# Side-chain swaps in an antibody Fv against a bacterial mRNA interferase

The site on this bacterial mRNA interferase poses a mixed chemical problem. A helix displays a tyrosine, acidic residues, alanines and an arginine, while nearby loops offer polar side chains and exposed backbone. A binder has to cover the nonpolar surface while compensating polar groups for the water they lose.

Target sequence: MTTPKQGDIYLVVLDPTIGTEMAKTRPGVIISNDHANKGSNRVSIVPITSSNVVKVYPFEVFLPAKSESSLTCDSKIACDQVRSIDKRRLLKKLGSVSYDTMEGIKAALRLHFAL

Starting Fv: VH: EVQLQQSGPELVQPGASVKISCKTSGYTFTSYYMHWVKQSHGKSLEWIGGISTLSGSPSYKQSFKDKATLTVDKSSSTAYMELNSLTSEDSAVYYCATGRYAYWGQGTLVTVSA VL: DILLTQSPAILSVSPGERVSFSCRASQSVSNNVHWFQQRINGSPRLLIEYVSQLHSGIPSRFSGSGSGTDFTLTINSVESEDIADYYCQQTSNGPLTFGSGTKLEIK

The predicted pose of the binder on its target:
Amino acid sequence: MTTPKQGDIYLVVLDPTIGTEMAKTRPGVIISNDHANKGSNRVSIVPITSSNVVKVYPFEVFLPAKSESSLTCDSKIACDQVRSIDKRRLLKKLGSVSYDTMEGIKAALRLHFAL
Amino acid sequence: EVQLQQSGPELVQPGASVKISCKTSGYTFTSYYMHWVKQSHGKSLEWIGGISTLSGSPSYKQSFKDKATLTVDKSSSTAYMELNSLTSEDSAVYYCATGRYAYWGQGTLVTVSA
Amino acid sequence: DILLTQSPAILSVSPGERVSFSCRASQSVSNNVHWFQQRINGSPRLLIEYVSQLHSGIPSRFSGSGSGTDFTLTINSVESEDIADYYCQQTSNGPLTFGSGTKLEIK
């Protein structure tokens, strides 16, 4: 079993959820740092969606089809939907985001959290 | 048609500074990071740094942190790179690139001679 | 920094031959590997992105493959216009890095 690394894209089980929380099994990006990823049973993720991709808010990152994620549809990374999850929710590694995408995620998180 | 038009060649003395422009057209300027790449004569390509065209936030390869300054002007869809304290080791062709490296400028030759 | 090692430095082939360019990364770069052509006095031209995806407008004789640390660019049947330098690039980790290049010569 390999340790998840920051920027890795995994297929993630998000259920159970409540209300407007992003649900189902979907791709997500590991955003926790690698020191934390090595030393904990949990990771922090932001989920990926193909819904409503024509509107990309400042706390979201656009991810084109057939890019680092290998997804067939244009998608966005919802950086406001941060979730701490147990590593057992990580089903399968799908890839890793590019440097530019990770910088975009960091900027979106700074904005969302007022850092 | 996407175009990245760079400013013309520079012949300068050691210790001088130059500011290279990269004027863009044919796409939405704020959609992609702008990257700058150095190529010394007969050598490979070396990434200098990149800048968010939306926020203006730059990042640099460590070796260029004190050499290069990246800026953008959204109103003119233009990116800039300033190189300071030039030495002969800075003589190279410099490229801007964007669109996830699908679009490149024509290159700007900088020659530093005594 | 992630080192990209390209081999060989020079490939010399006849028109119509199949040729392969090697790129090895010093650590895993996932699929964030891209290939460029640079003709003499030209700017780099994107050929392949994300290991194997042919960029729009690039002839189908170009293809890419590989995973993890080992990547290959292939020209199925070399044409004279393919005389150029070829570079791999990783965009997984900063600083972004390019390979040292492989020069293609046509006999």
């Amino acid at each position: 079993m390999t340790t998840p690394k920051q920027g890795d894209i995994y297929l993630v089980v998000l259920d159970p959820t409540i209300g407007t929380e992003m649900a189902k099994t979907r791709p997500g990006v590991i955003i926790s740092n690698d020191h934390a990823n090595k030393g904990s049973n949990r990771v922090s993720i932001v989920p990926i969606t193909s819904s409503n991709v024509v509107k990309v808010y400042p706390f979201e990152v656009f991810l084109p089809a057939k890019s680092e994620s290998s997804l067939t549809c244009d998608s966005k990374i919802a950086c406001d939907q941060v979730r701490s999850i147990d590593k057992r929710r990580l089903l399968k590694k799908l890839g890793s985001v590019s440097y530019d995408t990770m910088e975009g995620i960091k900027a979106a998180l700074r904005l969302h959290f007022a850092l | 048609e996407v175009q990245l038009q760079q400013s013309g060649p520079e012949l300068v003395q050691p210790g001088a500074s130059v500011k290279i422009s990269c004027k863009t057209s044919g796409y939405t300027f704020t959609s992609y990071y702008m990257h700058w790449v150095k190529q010394s004569h007969g050598k490979s390509l070396e990434w200098i740094g990149g800048i968010s065209t939306l926020s203006g936030s730059p990042s640099y390869k460590q070796s260029f942190k004190d050499k290069a300054t990246l800026t953008v002007d959204k109103s003119s869809s233009t990116a800039y790179m300033e190189l300071n304290s030039l030495t002969s080791e800075d003589s190279a062709v410099y490229y801007c690139a964007t669109g996830r490296y699908a679009y490149w400028g024509q290159g700007t030759l900088v020659t530093v001679s005594a | 920094d992630i080192l990209l090692t390209q081999s060989p430095a020079i490939l010399s082939v006849s028109p119509g031959e199949r040729v392969s360019f090697s790129c090895r990364a010093s650590q895993s770069v996932s699929n964030n590997v891209h290939w460029f052509q640079q003709r003499i006095n030209g700017s780099p031209r994107l050929l392949i992105e994300y290991v194997s995806q042919l960029h729009s407008g690039i002839p189908s004789r170009f293809s890419g493959s590989g995973s993890g640390t080992d990547f290959t660019l292939t020209i199925n049947s070399v044409e004279s216009e393919d005389i150029a330098d070829y570079y791999c690039q990783q965009t997984s980790n900063g600083p972004l890095t390019f390979g040292s290049g492989t020069k293609l010569e046509i006999k």

All structures and binding outcomes here are computed, and none has been checked by experiment. Numbering is sequential along each chain. Binder residues are marked VH or VL, and unmarked residues belong to the target. Each mutant is made from, and compared with, the incumbent, the best design so far.

## 1. VL Tyr50Leu + VL Ser92His

VL Tyr50Leu + VL Ser92His leaves predicted affinity about level, so the starting Fv remains the incumbent. In CDR-L2, leucine still rests against Ser67 and Glu68 but lacks tyrosine's hydrogen bond to Glu68. The CDR-L3 histidine, like the serine before it, only grazes the target. VL Asn31 loses its contacts and VH Ser59 its hydrogen bond to Tyr99, at no evident net cost.

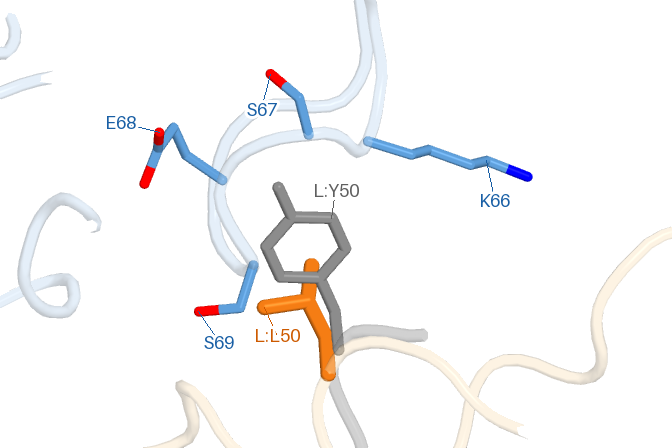
VL Tyr50Leu is shown with the old side chain gray, the new one orange, and target Lys66, Ser67, Glu68 and Ser69 blue. These views use one predicted model apiece and draw its polar contacts as dashes; the text counts only contacts that most of the models share.

## 2. VL Ser30Asn + VL Ser92Gly

The VL Ser30Asn + VL Ser92Gly mutant is predicted to bind worse. In CDR-L1, the asparagine still hydrogen-bonds to Ser96, but the bonds that VL Ser30 and VL Asn32 made to that residue's backbone disappear. Glycine remains in marginal contact and may loosen CDR-L3, so either swap could be responsible.

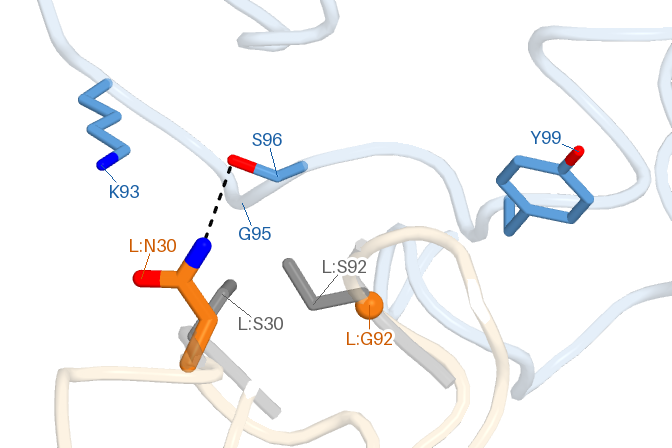
VL Ser30Asn and VL Ser92Gly appear with target Lys93, Gly95, Ser96 and Tyr99.

## 3. VH Arg100Ser

With VH Arg100Ser, predicted affinity decreases sharply. The CDR-H3 arginine lies against Pro64 in the incumbent, whereas the mutant cannot be placed reliably on the target. Arginine's reach or charge probably matters.

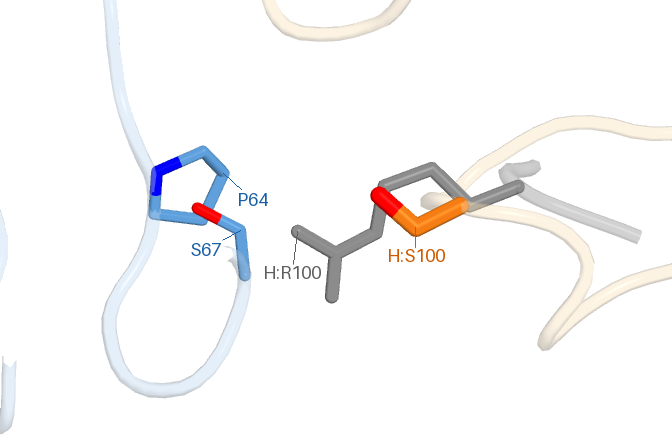
VH Arg100Ser is drawn beside target Pro64 and Ser67.

## 4. VL Tyr50His + VL Gly94Phe

VL Tyr50His + VL Gly94Phe is predicted to bind far worse. A more polar ring replaces the tyrosine covering Ser67 and Glu68, and a bulky one replaces a CDR-L3 glycine that skims Tyr99. The modelled complex is too uncertain to assign new contacts or separate the effects.

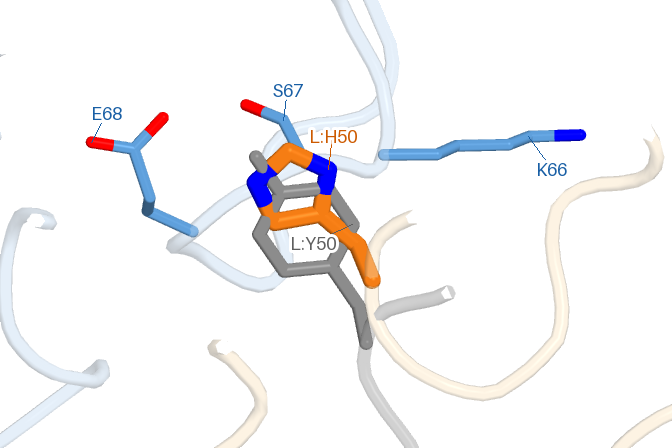
VL Tyr50His is shown with target Lys66, Ser67 and Glu68.

## 5. VH Tyr33Lys + VL Ser30Leu

Combining VH Tyr33Lys + VL Ser30Leu brings a large decrease in predicted affinity. In CDR-H1, tyrosine's packing against Asp100 and Glu103 gives way to a salt bridge with Asp100. The leucine side chain cannot replace serine's hydrogen bond to the Ser96 backbone. VL Asn32 also loses its bond there, as does VH Ser59 with Tyr99. The new charge pair apparently cannot offset these losses.

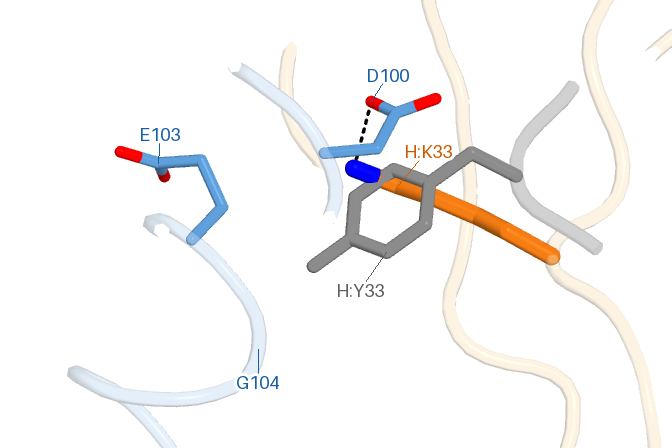
VH Tyr33Lys appears with target Asp100, Glu103 and Gly104.

## 6. VL Asn31Val

The single swap VL Asn31Val is predicted to bind worse. The CDR-L1 asparagine hydrogen-bonds to the Ser67 backbone and lies against Glu68, while valine, with no polar side-chain group, only brushes Glu68. Neighbouring VL Ser30 also loses its bond to the Ser96 backbone, suggesting that the loop shifts.

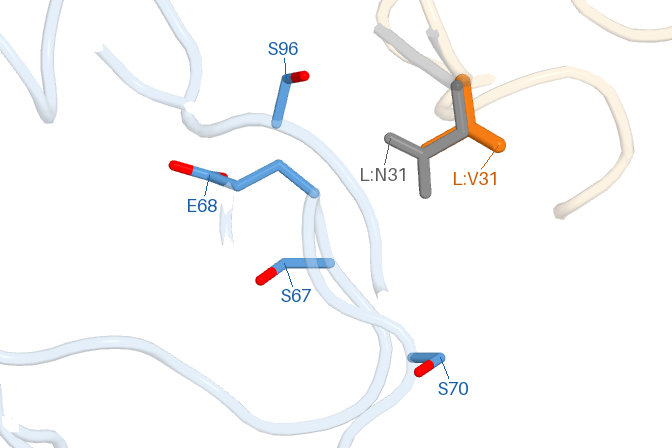
VL Asn31Val is drawn with target Ser67, Glu68, Ser70 and Ser96.

## 7. VH Arg100Val + VL Ser30Gly

For VH Arg100Val + VL Ser30Gly, predicted affinity decreases steeply. The swaps remove side chains that meet Pro64 and the Ser96 backbone, and no dependable binding geometry emerges. By analogy with mutant 3, losing the arginine is the likelier cause.

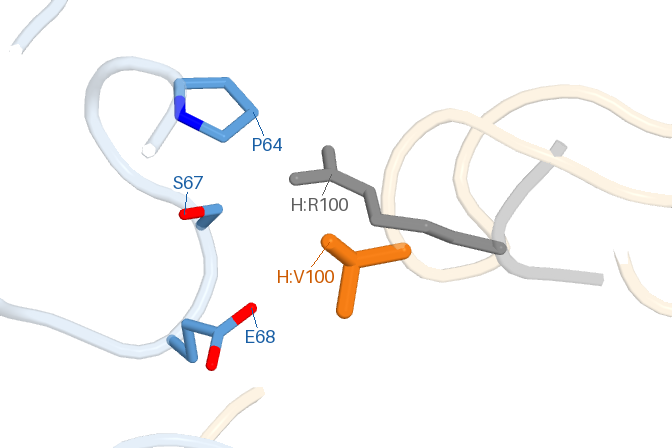
VH Arg100Val is shown near target Pro64, Ser67 and Glu68.

## 8. VL Ser30Gly + VL Asn32His

VL Ser30Gly + VL Asn32His is predicted to bind about as well as the incumbent and is not carried forward. Glycine makes no lasting contact, and VL Asn31 disengages. Histidine drops asparagine's bond to the Val97 backbone but still bonds to the Ser96 backbone and touches Ser98. It also reaches Glu68 and the Ser96 side chain, while VH Ser31 meets Phe62. Gains and losses seem to cancel.

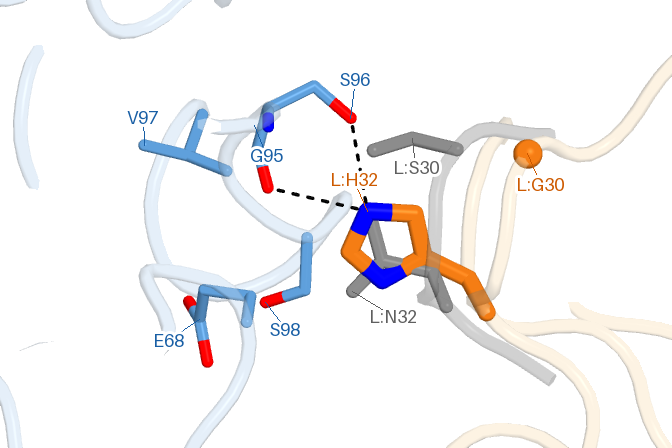
VL Ser30Gly and VL Asn32His appear with target Glu68 and Gly95 through Ser98.

## 9. VL Asn31Glu + VL Tyr50Asn

The mutant carrying VL Asn31Glu + VL Tyr50Asn is predicted to bind much worse. Glutamate holds neither Ser67 nor Glu68, perhaps because Glu68 repels it. The new asparagine bonds to the Ser67 backbone but gives up tyrosine's packing and its bond to Glu68. VH Arg100 gains contact with Ser67, while CDR-L1 releases the Ser96 backbone.

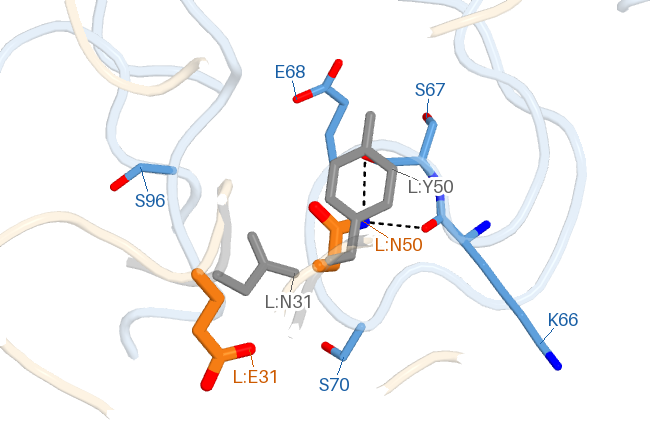
VL Asn31Glu and VL Tyr50Asn are drawn with target Lys66, Ser67, Glu68, Ser70 and Ser96.

## 10. VL Asn32Thr

VL Asn32Thr greatly decreases predicted affinity. Threonine stays against Ser98 but loses asparagine's hydrogen bonds to the Ser96 and Val97 backbone. It is probably too short to reach the main chain as asparagine and histidine do. VL Ser30 also parts from Ser96 and VL Asn31 from Glu68, although VH Leu54 gains contact with Pro58.

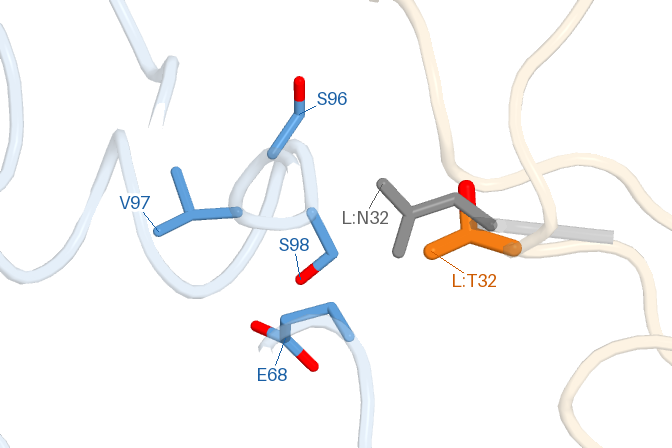
VL Asn32Thr is shown with target Glu68, Ser96, Val97 and Ser98.

## 11. VL Asn31Asp

With VL Asn31Asp, the Fv is predicted to bind worse. Aspartate matches asparagine in shape, yet keeps no stable contact with Ser67 or Glu68. Like valine and glutamate, it lacks a side-chain hydrogen-bond donor, a plausible shared weakness. However, mutants 1 and 8 lose the same contacts without a net penalty, so this explanation is incomplete.

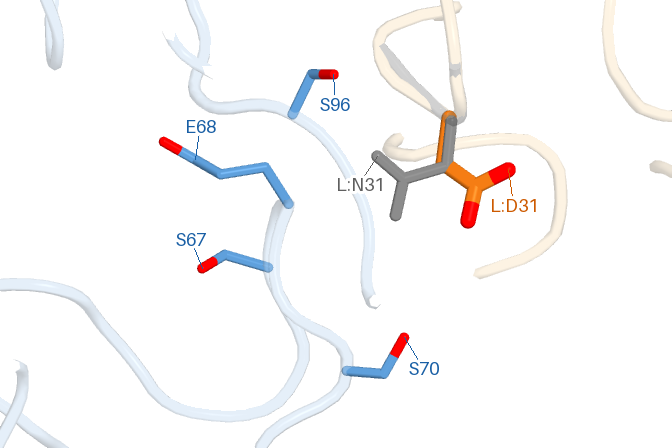
VL Asn31Asp appears beside target Ser67, Glu68, Ser70 and Ser96.

## 12. VH Tyr33Leu

With VH Tyr33Leu, predicted affinity increases, and this mutant becomes the incumbent. Tyrosine lies across Asp100 and Glu103, whereas leucine settles on Glu103. VH His35 now packs against Tyr99, and VH Tyr101 hydrogen-bonds to Asp100. The smaller nonpolar side chain may let these neighbours approach the helix.

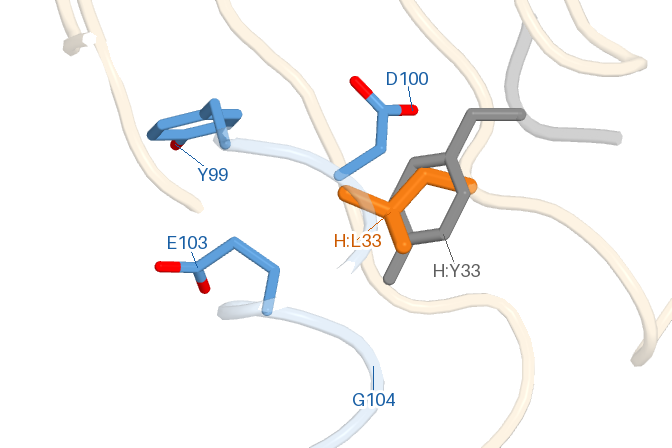
VH Tyr33Leu is drawn with target Tyr99, Asp100, Glu103 and Gly104.

## 13. VL Tyr50Phe

VL Tyr50Phe leaves predicted affinity essentially unchanged and is not adopted. The ring still covers Ser67 and Glu68, and only the hydrogen bond to Glu68 goes. Together with the leucine, histidine and asparagine mutants, this suggests that nonpolar packing matters more here than hydrogen bonding.

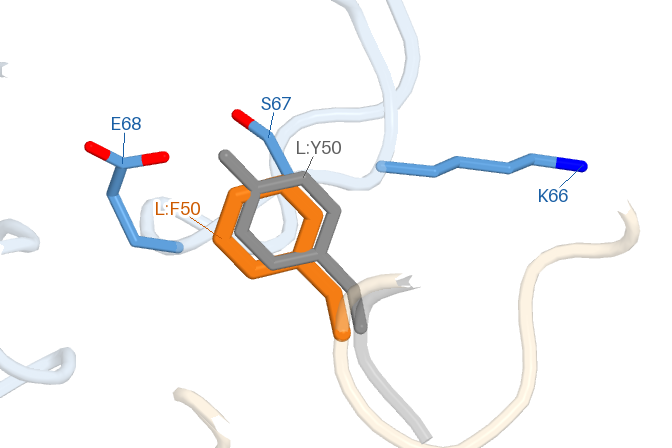
VL Tyr50Phe is shown beside target Lys66, Ser67 and Glu68.

## 14. VH His35Lys

The VH His35Lys mutant is predicted to bind far worse. The CDR-H1 histidine fits against Tyr99 and Asp100 and hydrogen-bonds to the latter, while lysine offers only a salt bridge to Asp100. CDR-H2 picks up contacts with Pro58, Glu103 and Leu111 as VL Asn31 leaves Glu68, hinting that the Fv shifts. A flexible cation seems a poor substitute for the ring.

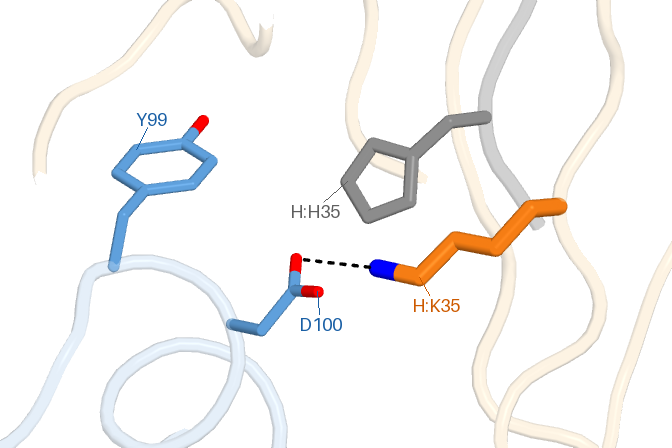
VH His35Lys appears with target Tyr99 and Asp100.

## 15. VH Ser55Asp + VL Thr91Pro

VH Ser55Asp + VL Thr91Pro is predicted to bind better, and both swaps join the incumbent. In CDR-H2, serine only grazes Ala107 and Arg110, whereas aspartate forms a salt bridge with Arg110, which also gains a hydrogen bond to VH Ser57. Proline preserves threonine's main-chain bond to the Tyr99 backbone, and VL Ser92 adds its own, possibly because proline stiffens CDR-L3. Meanwhile, VL Asn31 loses its contacts and VL Asn32 leaves Ser98. Neither swap is tested alone, so their shares are unknown.

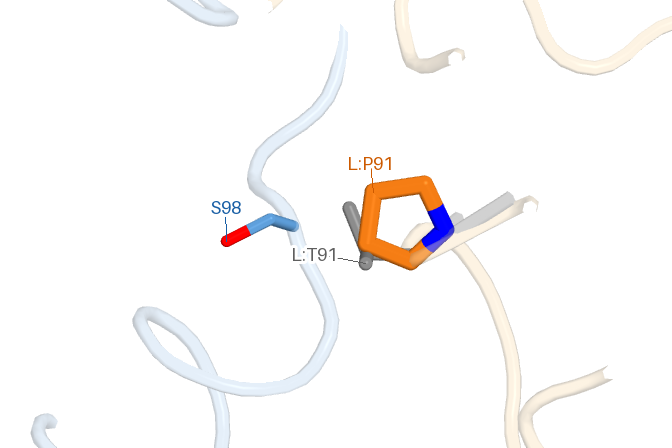
VL Thr91Pro is drawn next to target Ser98.

## 16. VH Leu33Arg

VH Leu33Arg decreases predicted affinity and is discarded. In this incumbent, leucine touches Tyr99, Asp100 and Glu103. Arginine loses Tyr99 and lies against the acidic residues without forming a salt bridge. As with lysine in mutant 5, positive charge appears less useful here than nonpolar fit.

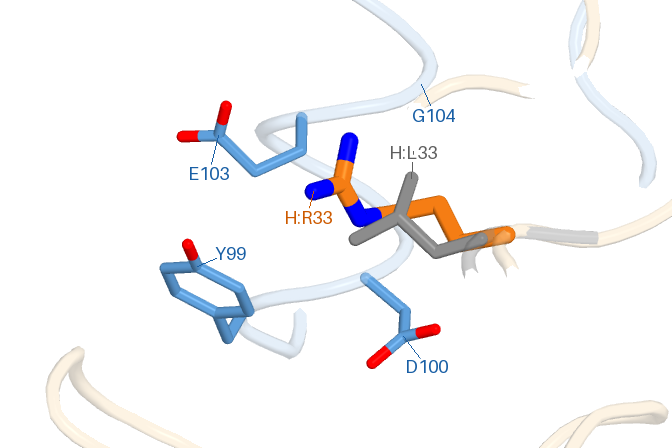
VH Leu33Arg is shown with target Tyr99, Asp100, Glu103 and Gly104.

## The final design and what the target favors

The best design carries VH Tyr33Leu + VH Ser55Asp + VL Thr91Pro and is predicted to bind far better than the starting Fv, with a confidently modelled interface.

Final Fv: VH: EVQLQQSGPELVQPGASVKISCKTSGYTFTSYLMHWVKQSHGKSLEWIGGISTLDGSPSYKQSFKDKATLTVDKSSSTAYMELNSLTSEDSAVYYCATGRYAYWGQGTLVTVSA VL: DILLTQSPAILSVSPGERVSFSCRASQSVSNNVHWFQQRINGSPRLLIEYVSQLHSGIPSRFSGSGSGTDFTLTINSVESEDIADYYCQQPSNGPLTFGSGTKLEIK

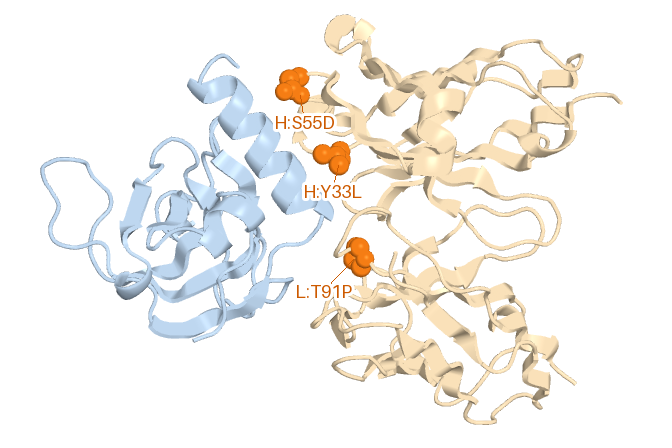
The whole final complex shows the target in pale blue, the binder in pale orange and the swapped side chains as orange spheres.

The predictions favor a binder centred on Tyr99 and Asp100. VH Leu33, VH His35, VH Trp47 and VL Leu96 surround Tyr99, VH Ser59 hydrogen-bonds to it, and the main chain of VL Pro91 and VL Ser92 holds its backbone. Asp100 takes hydrogen bonds from VH His35 and VH Tyr101. This core favors a medium-sized nonpolar residue at VH 33 and a hydrogen-bonding ring at VH 35.

Around it, the models favor aspartate at VH 55 opposite Arg110, at least alongside VL Pro91, and arginine at VH 100, which in the final complex pairs with Glu68 and hydrogen-bonds to Ser98 and Thr101. VL 50 suits a large, mostly nonpolar side chain. Asparagine is preferred at VL 31, and asparagine or possibly histidine at VL 32, although neither position is among the final design's firm contacts.

The predictions argue against shortening VH Arg100, placing valine or an acid at VL 31, or placing threonine at VL 32. They also disfavor long basic side chains at VH 33 and VH 35, where close packing appears to count for more than matching the helix's negative charges.